Q: The target is a phage tail protein from Hyphomicrobiales, possibly one domain of it: MPWAAANCVSTSPIAGGVEITDDEYRAAIEGIANGKVVSIEGGVFALIDPPMPEHEAPQEPEPAPPTLEDYRAAIRAHVDATAQARLYDNAVSCASYLNSTNPVWAAEAQAFVAWRDAVWAYVFAELDKVQSGQREQPTVEQFVAELAAAVPMEWPP

The starting binder is a nanobody: QVQLQESGGGLVQAGGSLRLSCAASGTDFSILLAGWYRQAPGKERELVASILSGGNTIYADSVKGRFTISRDNAKNTVYLQMNSLKPEDTAVYYCAVYVYERSGRPRIKWYWGQGTQVTVSS

Predicted structure:
């Protein structure tokens, strides 16, 4: 006469187990092979799905608050993208043309450097307001959108 | 709101000198980049000289060694000293400034002067 206990079956008696039929034993062997587990809750034999691990429930991790570096990285990406929209490789590349022998590139580099410096002046002024309680801290995305609207790049004619 | 006032143009004989001035006025602003452009009749407008707030300057090849751009931050004024003037320097000269305004809603924008005539006679 086969026996069942939590997570197992046997043809021999199991301490704390329940006696099961030959048909139930066969079903348990097949069920275990197919990813089921044996339950004896309330002294009743059953084949159930494995319980979900408590800490593997499908939850996204709670987002960490943004850091100063998250803001800096997003601002750098905005500055680089502005140069790339004018077909420069990035901000450093655009700025490198300050002394170019091509006067169009040199004039563009001057305007870009002036704009980039105004971007960071705006950023530090707004950071000071947040740190002094004069404004609520924006999200990274809100701040970059605000920055783009307040300090738009205007290339020379 | 920034306003520009240009001065210093006029008629001069070849070999002479003129000094153009462009005074900016307004509330809570900084001039980041300033320059002079010129346009002769029938020609495209061209950059003559420009200066960053940090001092980097650019000059057109045709004016190098003769013209000097400078700025006085206390007066928010940009100057173009034009020496050894030639008839081919005859044009309307425009001040252009790239300005960061902090009053009200912060913004950055180009402001252009109305132009001042420079005529260099033979």
């Amino acid at each position: 006469m086969p026996w069942a206990a939590a997570n197992c079956v046997s043809t021999s008696p199991i301490a704390g187990g329940v006696e099961i039929t030959d048909d139930e034993y066969r079903a348990a062997i097949e069920g275990i092979a197919n990813g089921k587990v044996v339950s004896i809750e309330g002294g009743v034999f059953a084949l159930i799905d494995p319980p979900m691990p408590e800490h593997e429930a499908p939850q996204e991790p709670e987002p960490a608050p943004p850091t100063l570096e998250d803001y800096r990285a997003a601002i750098r990406a905005h500055v680089d993208a502005t140069a790339q929209a004018r077909l420069y490789d990035n901000a450093v590349s655009c700025a490198s043309y300050l002394n170019s022998t091509n006067p169009v590139w040199a004039a563009e580099a001057q305007a870009f450097v002036a704009w980039r410096d105004a971007v960071w002046a705006y950023v530090f002024a707004e950071l000071d307001k947040v740190q002094s309680g004069q404004r609520e801290q924006p999200t990274v995305e809100q701040f970059v959108a605000e920055l783009a609207a307040a300090v738009p790049m205007e290339w020379p004619p | 709101q920034v306003q520009l006032q240009e001065s210093g143009g006029g008629l001069v004989q070849a070999g002479g000198s003129l000094r153009l001035s462009c005074a900016a006025s307004g509330t809570d602003f900084s001039i980041l980049l300033a320059g002079w452009y010129r346009q002769a009749p029938g020609k495209e407008r061209e950059l003559v000289a420009s200066i960053l707030s940090g001092g980097n300057t650019i000059y057109a090849d045709s004016v190098k060694g003769r013209f000097t751009i400078s700025r006085d931050n206390a007066k928010n004024t940009v100057y173009l000293q034009m020496n050894s003037l030639k008839p081919e320097d005859t044009a309307v000269y425009y001040c252009a400034v790239y300005v960061y305004e902090r009053s009200g809603r912060p913004r950055i924008k180009w402001y252009w002067g109305q132009g001042t005539q420079v005529t260099v006679s033979s």

How does it sit?

A: Binder L32, L33, L52 and I58 cover a helical target patch spanning A106 to A114, where binder S50 and N56 hydrogen-bond to target Q110. CDR3 extends over target W115 and Y122 to the loop from V151 to P157, with binder Y98 and W110 bonding to the backbone of target E154. Every structure and binding effect here is a model's prediction, not a measurement.

Q: What does I58Y in CDR2 do?

A: It is predicted to boost binding. Tyrosine keeps the contacts with target A106 and Q110, reaches N99 and hydrogen-bonds to the S100 backbone. Binder Y100 also gains a bond to target A150, and these gains apparently outweigh binder N56 losing its bonds to Q110. This variant becomes the parent sequence.

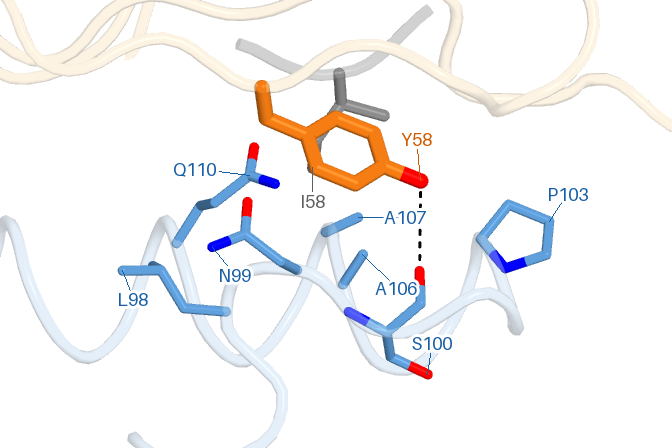
I58Y near target N99, S100 and Q110, with the old side chain gray, the new one orange and target residues blue. These views use one predicted model apiece and draw its polar contacts as dashes; the description keeps to bonds found in a majority of the models.

Q: And I108T in CDR3?

A: That is computed to be strongly unfavorable. Isoleucine brushes target W115, V151, P152 and E154, whereas threonine bonds to the P152 backbone. Binder W110 also leaves target P157. In this setting, the new bond may not repay the lost nonpolar contact.

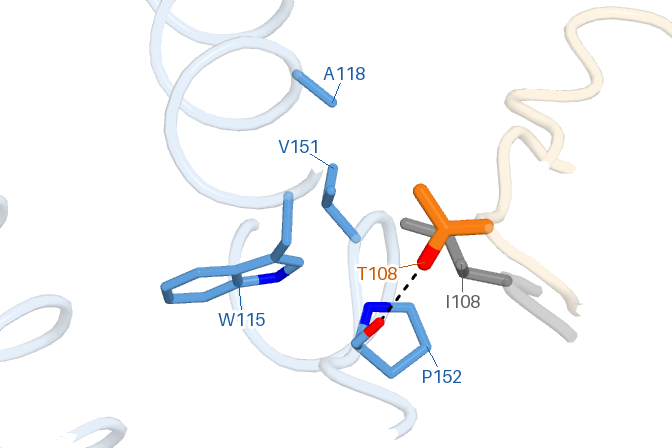
I108T beside target W115, V151 and P152.

Q: What about removing a hydroxyl with Y98F?

A: Binding is predicted to diminish sharply. The ring still rests on target A111, A114 and E154, but the bond to the E154 backbone disappears, suggesting that this parent sequence relies on it.

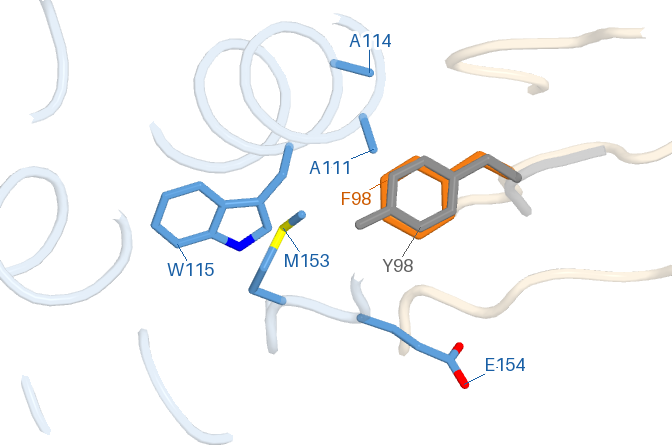
Y98F with target A111, A114 and E154.

Q: How does P106V fare?

A: It is computed to be very unfavorable. The residue trades target A150 for Y122, and binder Y100 loses its bond to A150. Proline's rigidity may help position CDR3 here.

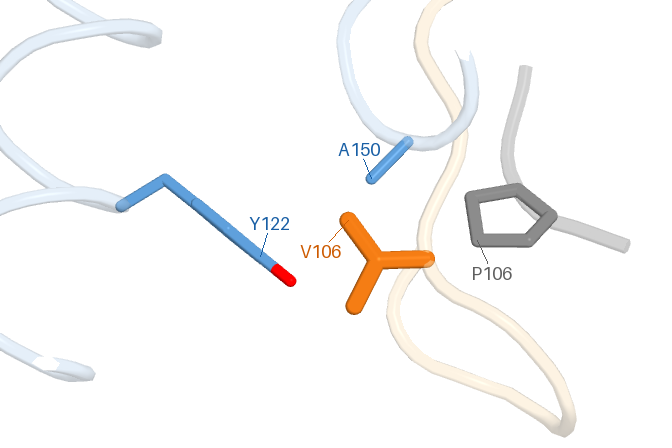
P106V near target Y122 and A150.

Q: And its neighbor, R107Y?

A: This change is predicted to diminish binding greatly. Tyrosine lies against target P152, which arginine only grazes, but binder Y100 loses its A150 bond and binder W110 leaves P157. The local gain seems to cost more elsewhere.

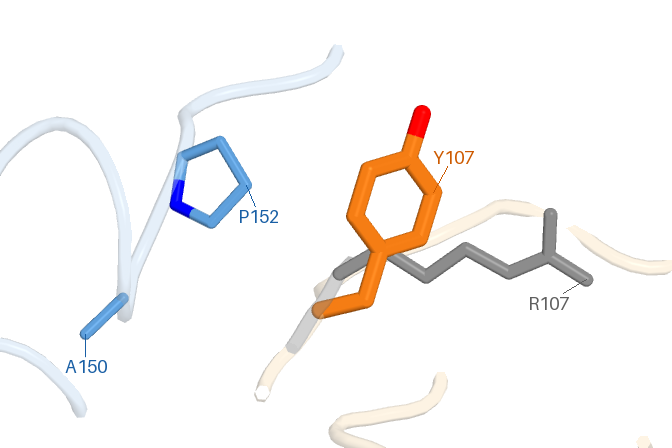
R107Y beside target A150 and P152.

Q: What happens with Y100Q?

A: The trial is computed to be highly unfavorable. Tyrosine's bond to the target A150 backbone gives way to faint contact with A118 and V151. Glutamine can donate hydrogen bonds too, but may lack the reach.

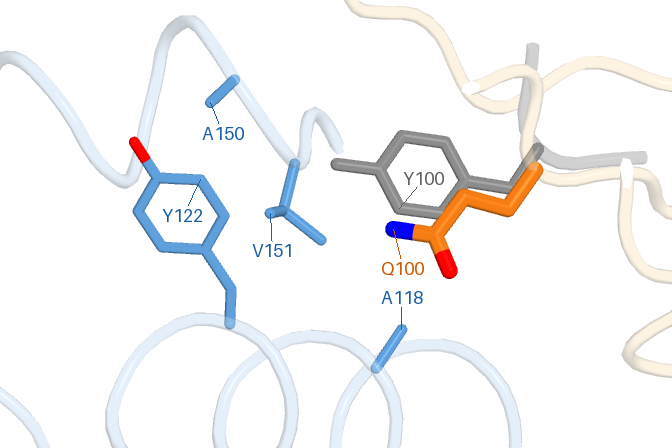
Y100Q with target A118, A150 and V151.

Q: What about L52W in CDR2?

A: It is predicted to diminish binding severely. Leucine sits against target A114, while the variant cannot be reliably placed on the target. Tryptophan may be too bulky so close to the helix.

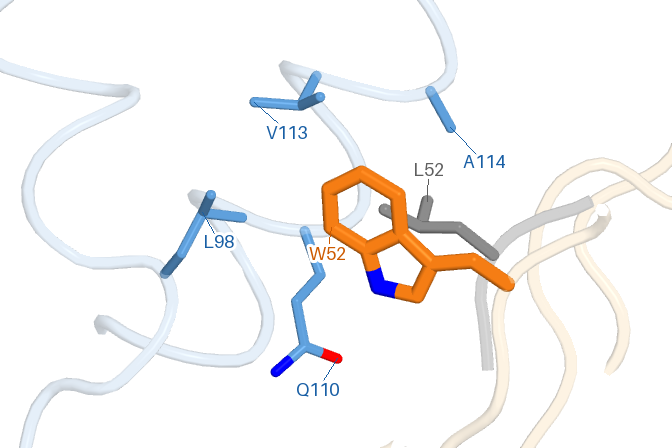
L52W near target Q110, V113 and A114.

Q: And Y100F?

A: That is computed to be strongly unfavorable. Phenylalanine only skims target A150 and cannot bond to its backbone, and binder P106 loses A150 too. The ring alone appears insufficient.

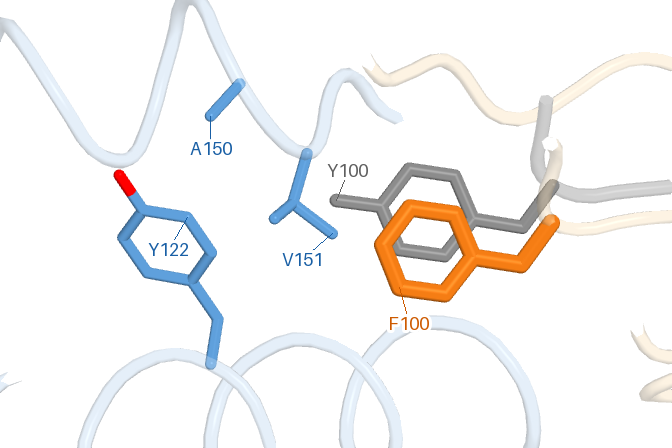
Y100F beside target Y122, A150 and V151.

Q: What does P106F do?

A: Binding is predicted to diminish steeply. Proline's contact with target A150 goes, phenylalanine finds no lasting partner, and binder Y100 loses its bond. As with valine, replacing proline alone seems to unsettle the loop.

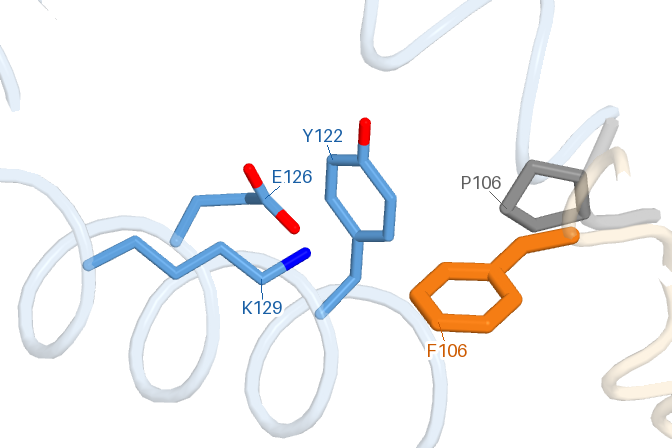
P106F near target Y122, E126 and K129, with the old binder overlaid on the new pose.

Q: How about L33D in CDR1?

A: It is computed to be very unfavorable. Leucine covers target Q110 and A111, whereas aspartate yields no dependable binding geometry. Burying a charge there is probably costly.

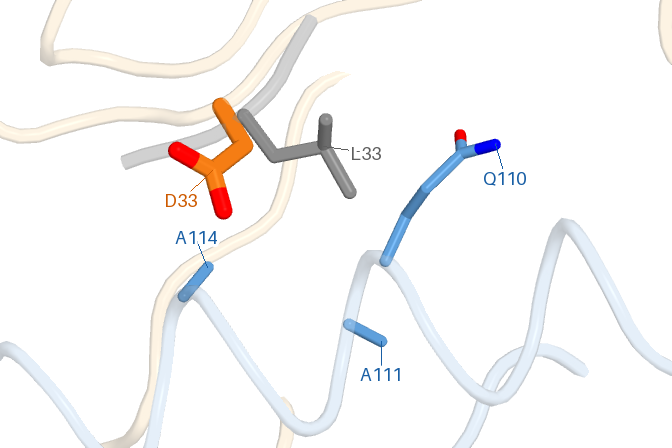
L33D overlaid on the earlier pose, near target Q110 and A111.

Q: And Y100A?

A: Alanine is predicted to diminish binding greatly. It loses the bond to target A150 and holds no stable contact. Together with glutamine and phenylalanine, this suggests a need for both tyrosine's length and its hydroxyl.

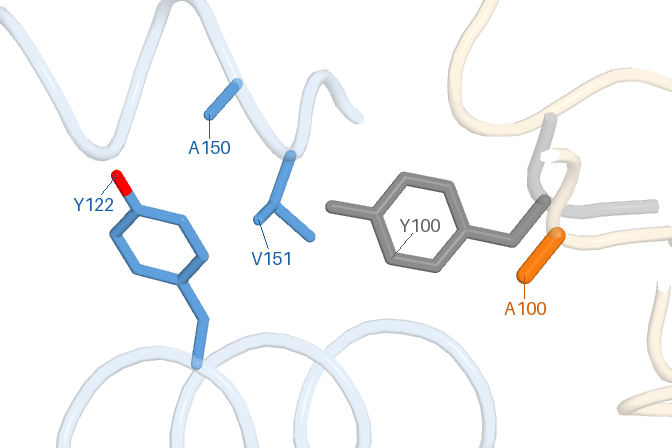
Y100A with target Y122, A150 and V151.

Q: What comes of Y98L?

A: The change is computed to be unfavorable. Leucine makes only glancing contact with target A111, A114 and E154 and loses the backbone bond. The contacts do not explain why it costs less than phenylalanine.

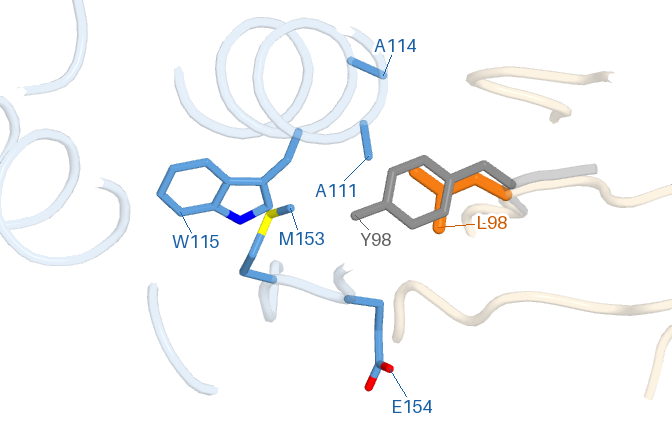
Y98L beside target A111, A114 and E154.

Q: And L52D?

A: It is predicted to diminish binding. Aspartate gives up leucine's contact with target A114, plausibly because a methyl group offers a charge nothing to pair with.

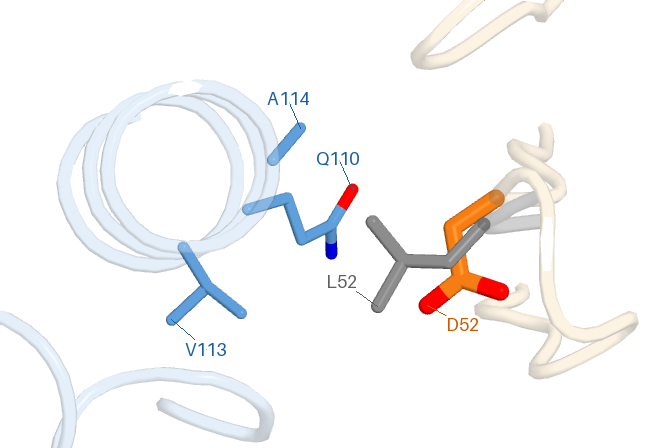
L52D near target Q110, V113 and A114.

Q: What about Y98H?

A: Histidine is computed to be highly unfavorable, and the binder's placement becomes uncertain. The smaller, more polar ring may reproduce neither tyrosine's packing on target A111 and A114 nor its bond to E154.

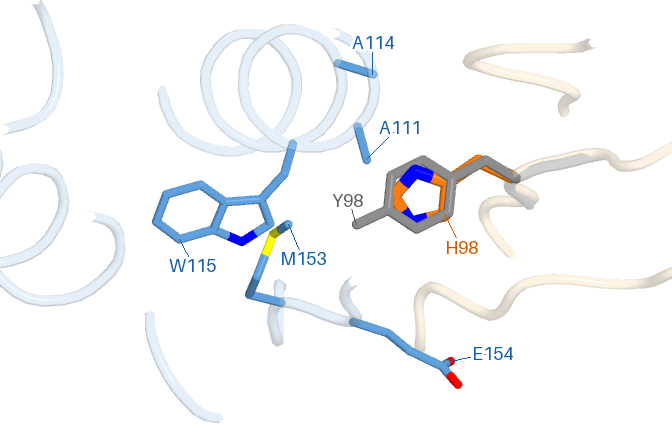
Y98H overlaid on the earlier pose, near target A111, A114 and E154.

Q: How does L33S/Y58S/Y98L/Y100V fare?

A: The combination is predicted to diminish binding sharply. No trustworthy arrangement emerges. Shrinking these side chains probably strips packing from the target helix and bonds from target S100, E154 and A150, but the blame cannot be apportioned.

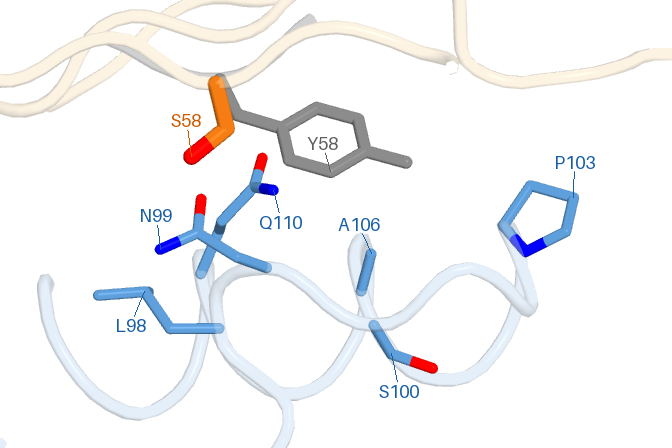
Y58S overlaid on the earlier pose, near target N99, S100 and Q110.

Q: And G54D/Y58I/P106V/I108T?

A: Together they are predicted to boost binding, and all enter the parent sequence. Restored I58 gives up target N99 and S100 but covers A106, A107 and Q110, and binder N56 regains its Q110 bonds. Binder residue 106 shifts from target A150 to P152, while T108 meets target V151 and bonds to the P152 backbone. Binder Y98 now bonds to that backbone instead of E154's. Binder position 54 has no consistent contact before or after.

P106V and I108T are each computed to be strongly unfavorable alone, so the changes seem to depend on one another, and none earns individual credit.

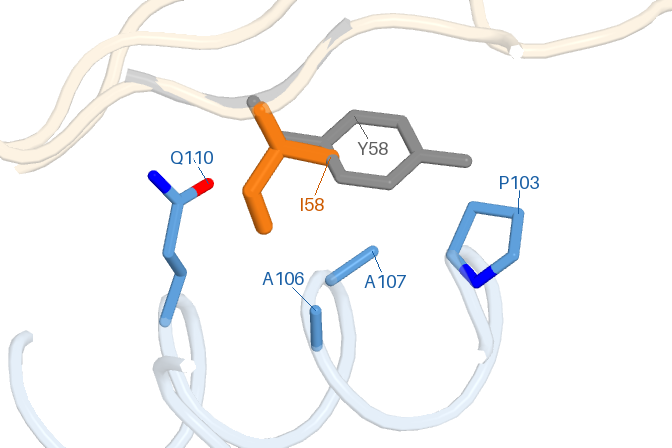
Y58I near target A106, A107 and Q110, with the old binder overlaid on the new pose.

Q: What does I58S do from there?

A: It is computed to be unfavorable. Serine loses target A107 and only grazes A106 and Q110, so this patch seems to prefer a larger side chain. Isoleucine stays.

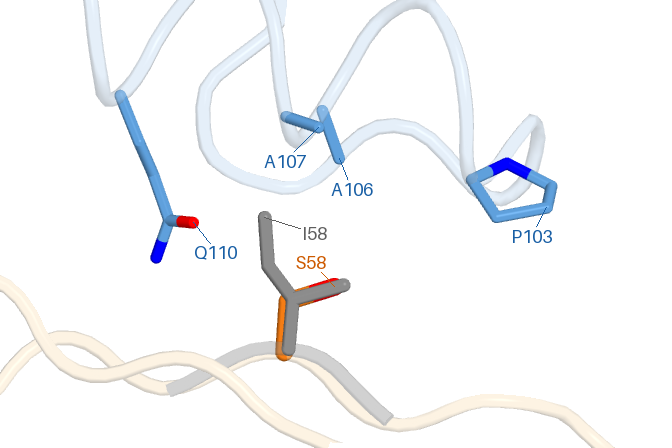
I58S beside target A106, A107 and Q110.

Q: And Y98F on this parent sequence?

A: Here it is predicted to boost binding, and it is kept. Phenylalanine drops the bond to target P152, retains A114 and W115, and adds packing against E154. With the E154 bond already gone, the hydroxyl may no longer repay the cost of shedding water, which would explain the reversal.

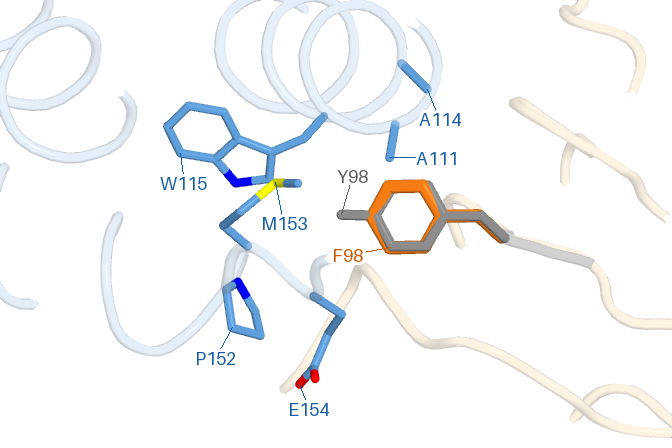
Y98F with target A114, W115, P152 and E154.

Q: Which design is best overall?

A: The one carrying G54D/Y98F/P106V/I108T, which has a confidently modelled interface and is predicted to boost binding greatly over the start: QVQLQESGGGLVQAGGSLRLSCAASGTDFSILLAGWYRQAPGKERELVASILSDGNTIYADSVKGRFTISRDNAKNTVYLQMNSLKPEDTAVYYCAVFVYERSGRVRTKWYWGQGTQVTVSS

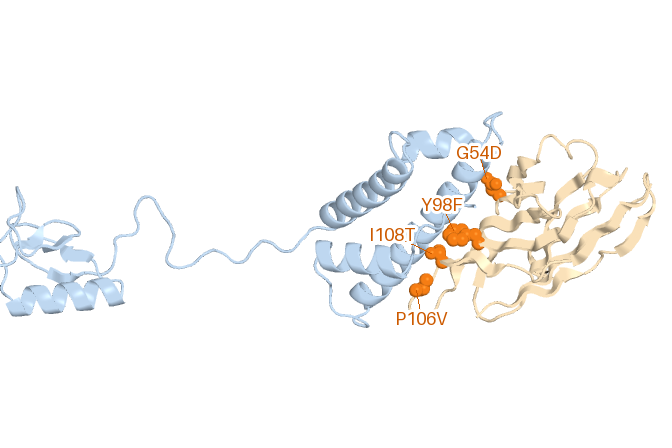
The final complex, with the target pale blue, the binder pale orange and side chains differing from the start as orange spheres.

Q: What does this target want from a binder?

A: On the target helix, the predictions favor medium-sized nonpolar side chains, binder L33, L52 and I58, over the alanines, with binder S50 and N56 bonding to target Q110. Tyrosine also suits position 58 alongside the original CDR3.

Along the target loop, they favor packing plus backbone hydrogen bonds: binder V106 rests on target P152, while binder R107, T108 and W110 bond to target A150, P152 and E154, respectively. Binder position 98 does best with a six-membered aromatic ring, tyrosine when it can bond to E154 and phenylalanine in the final setting. Tyrosine is preferred at binder position 100, though its alternatives are tried only in the earlier setting.

The predictions disfavor aspartate at binder 33 or 52, tryptophan at 52, serine at 58, histidine or leucine at 98, phenylalanine at 106 and tyrosine at 107. They support V106 and T108 only as part of the combined change.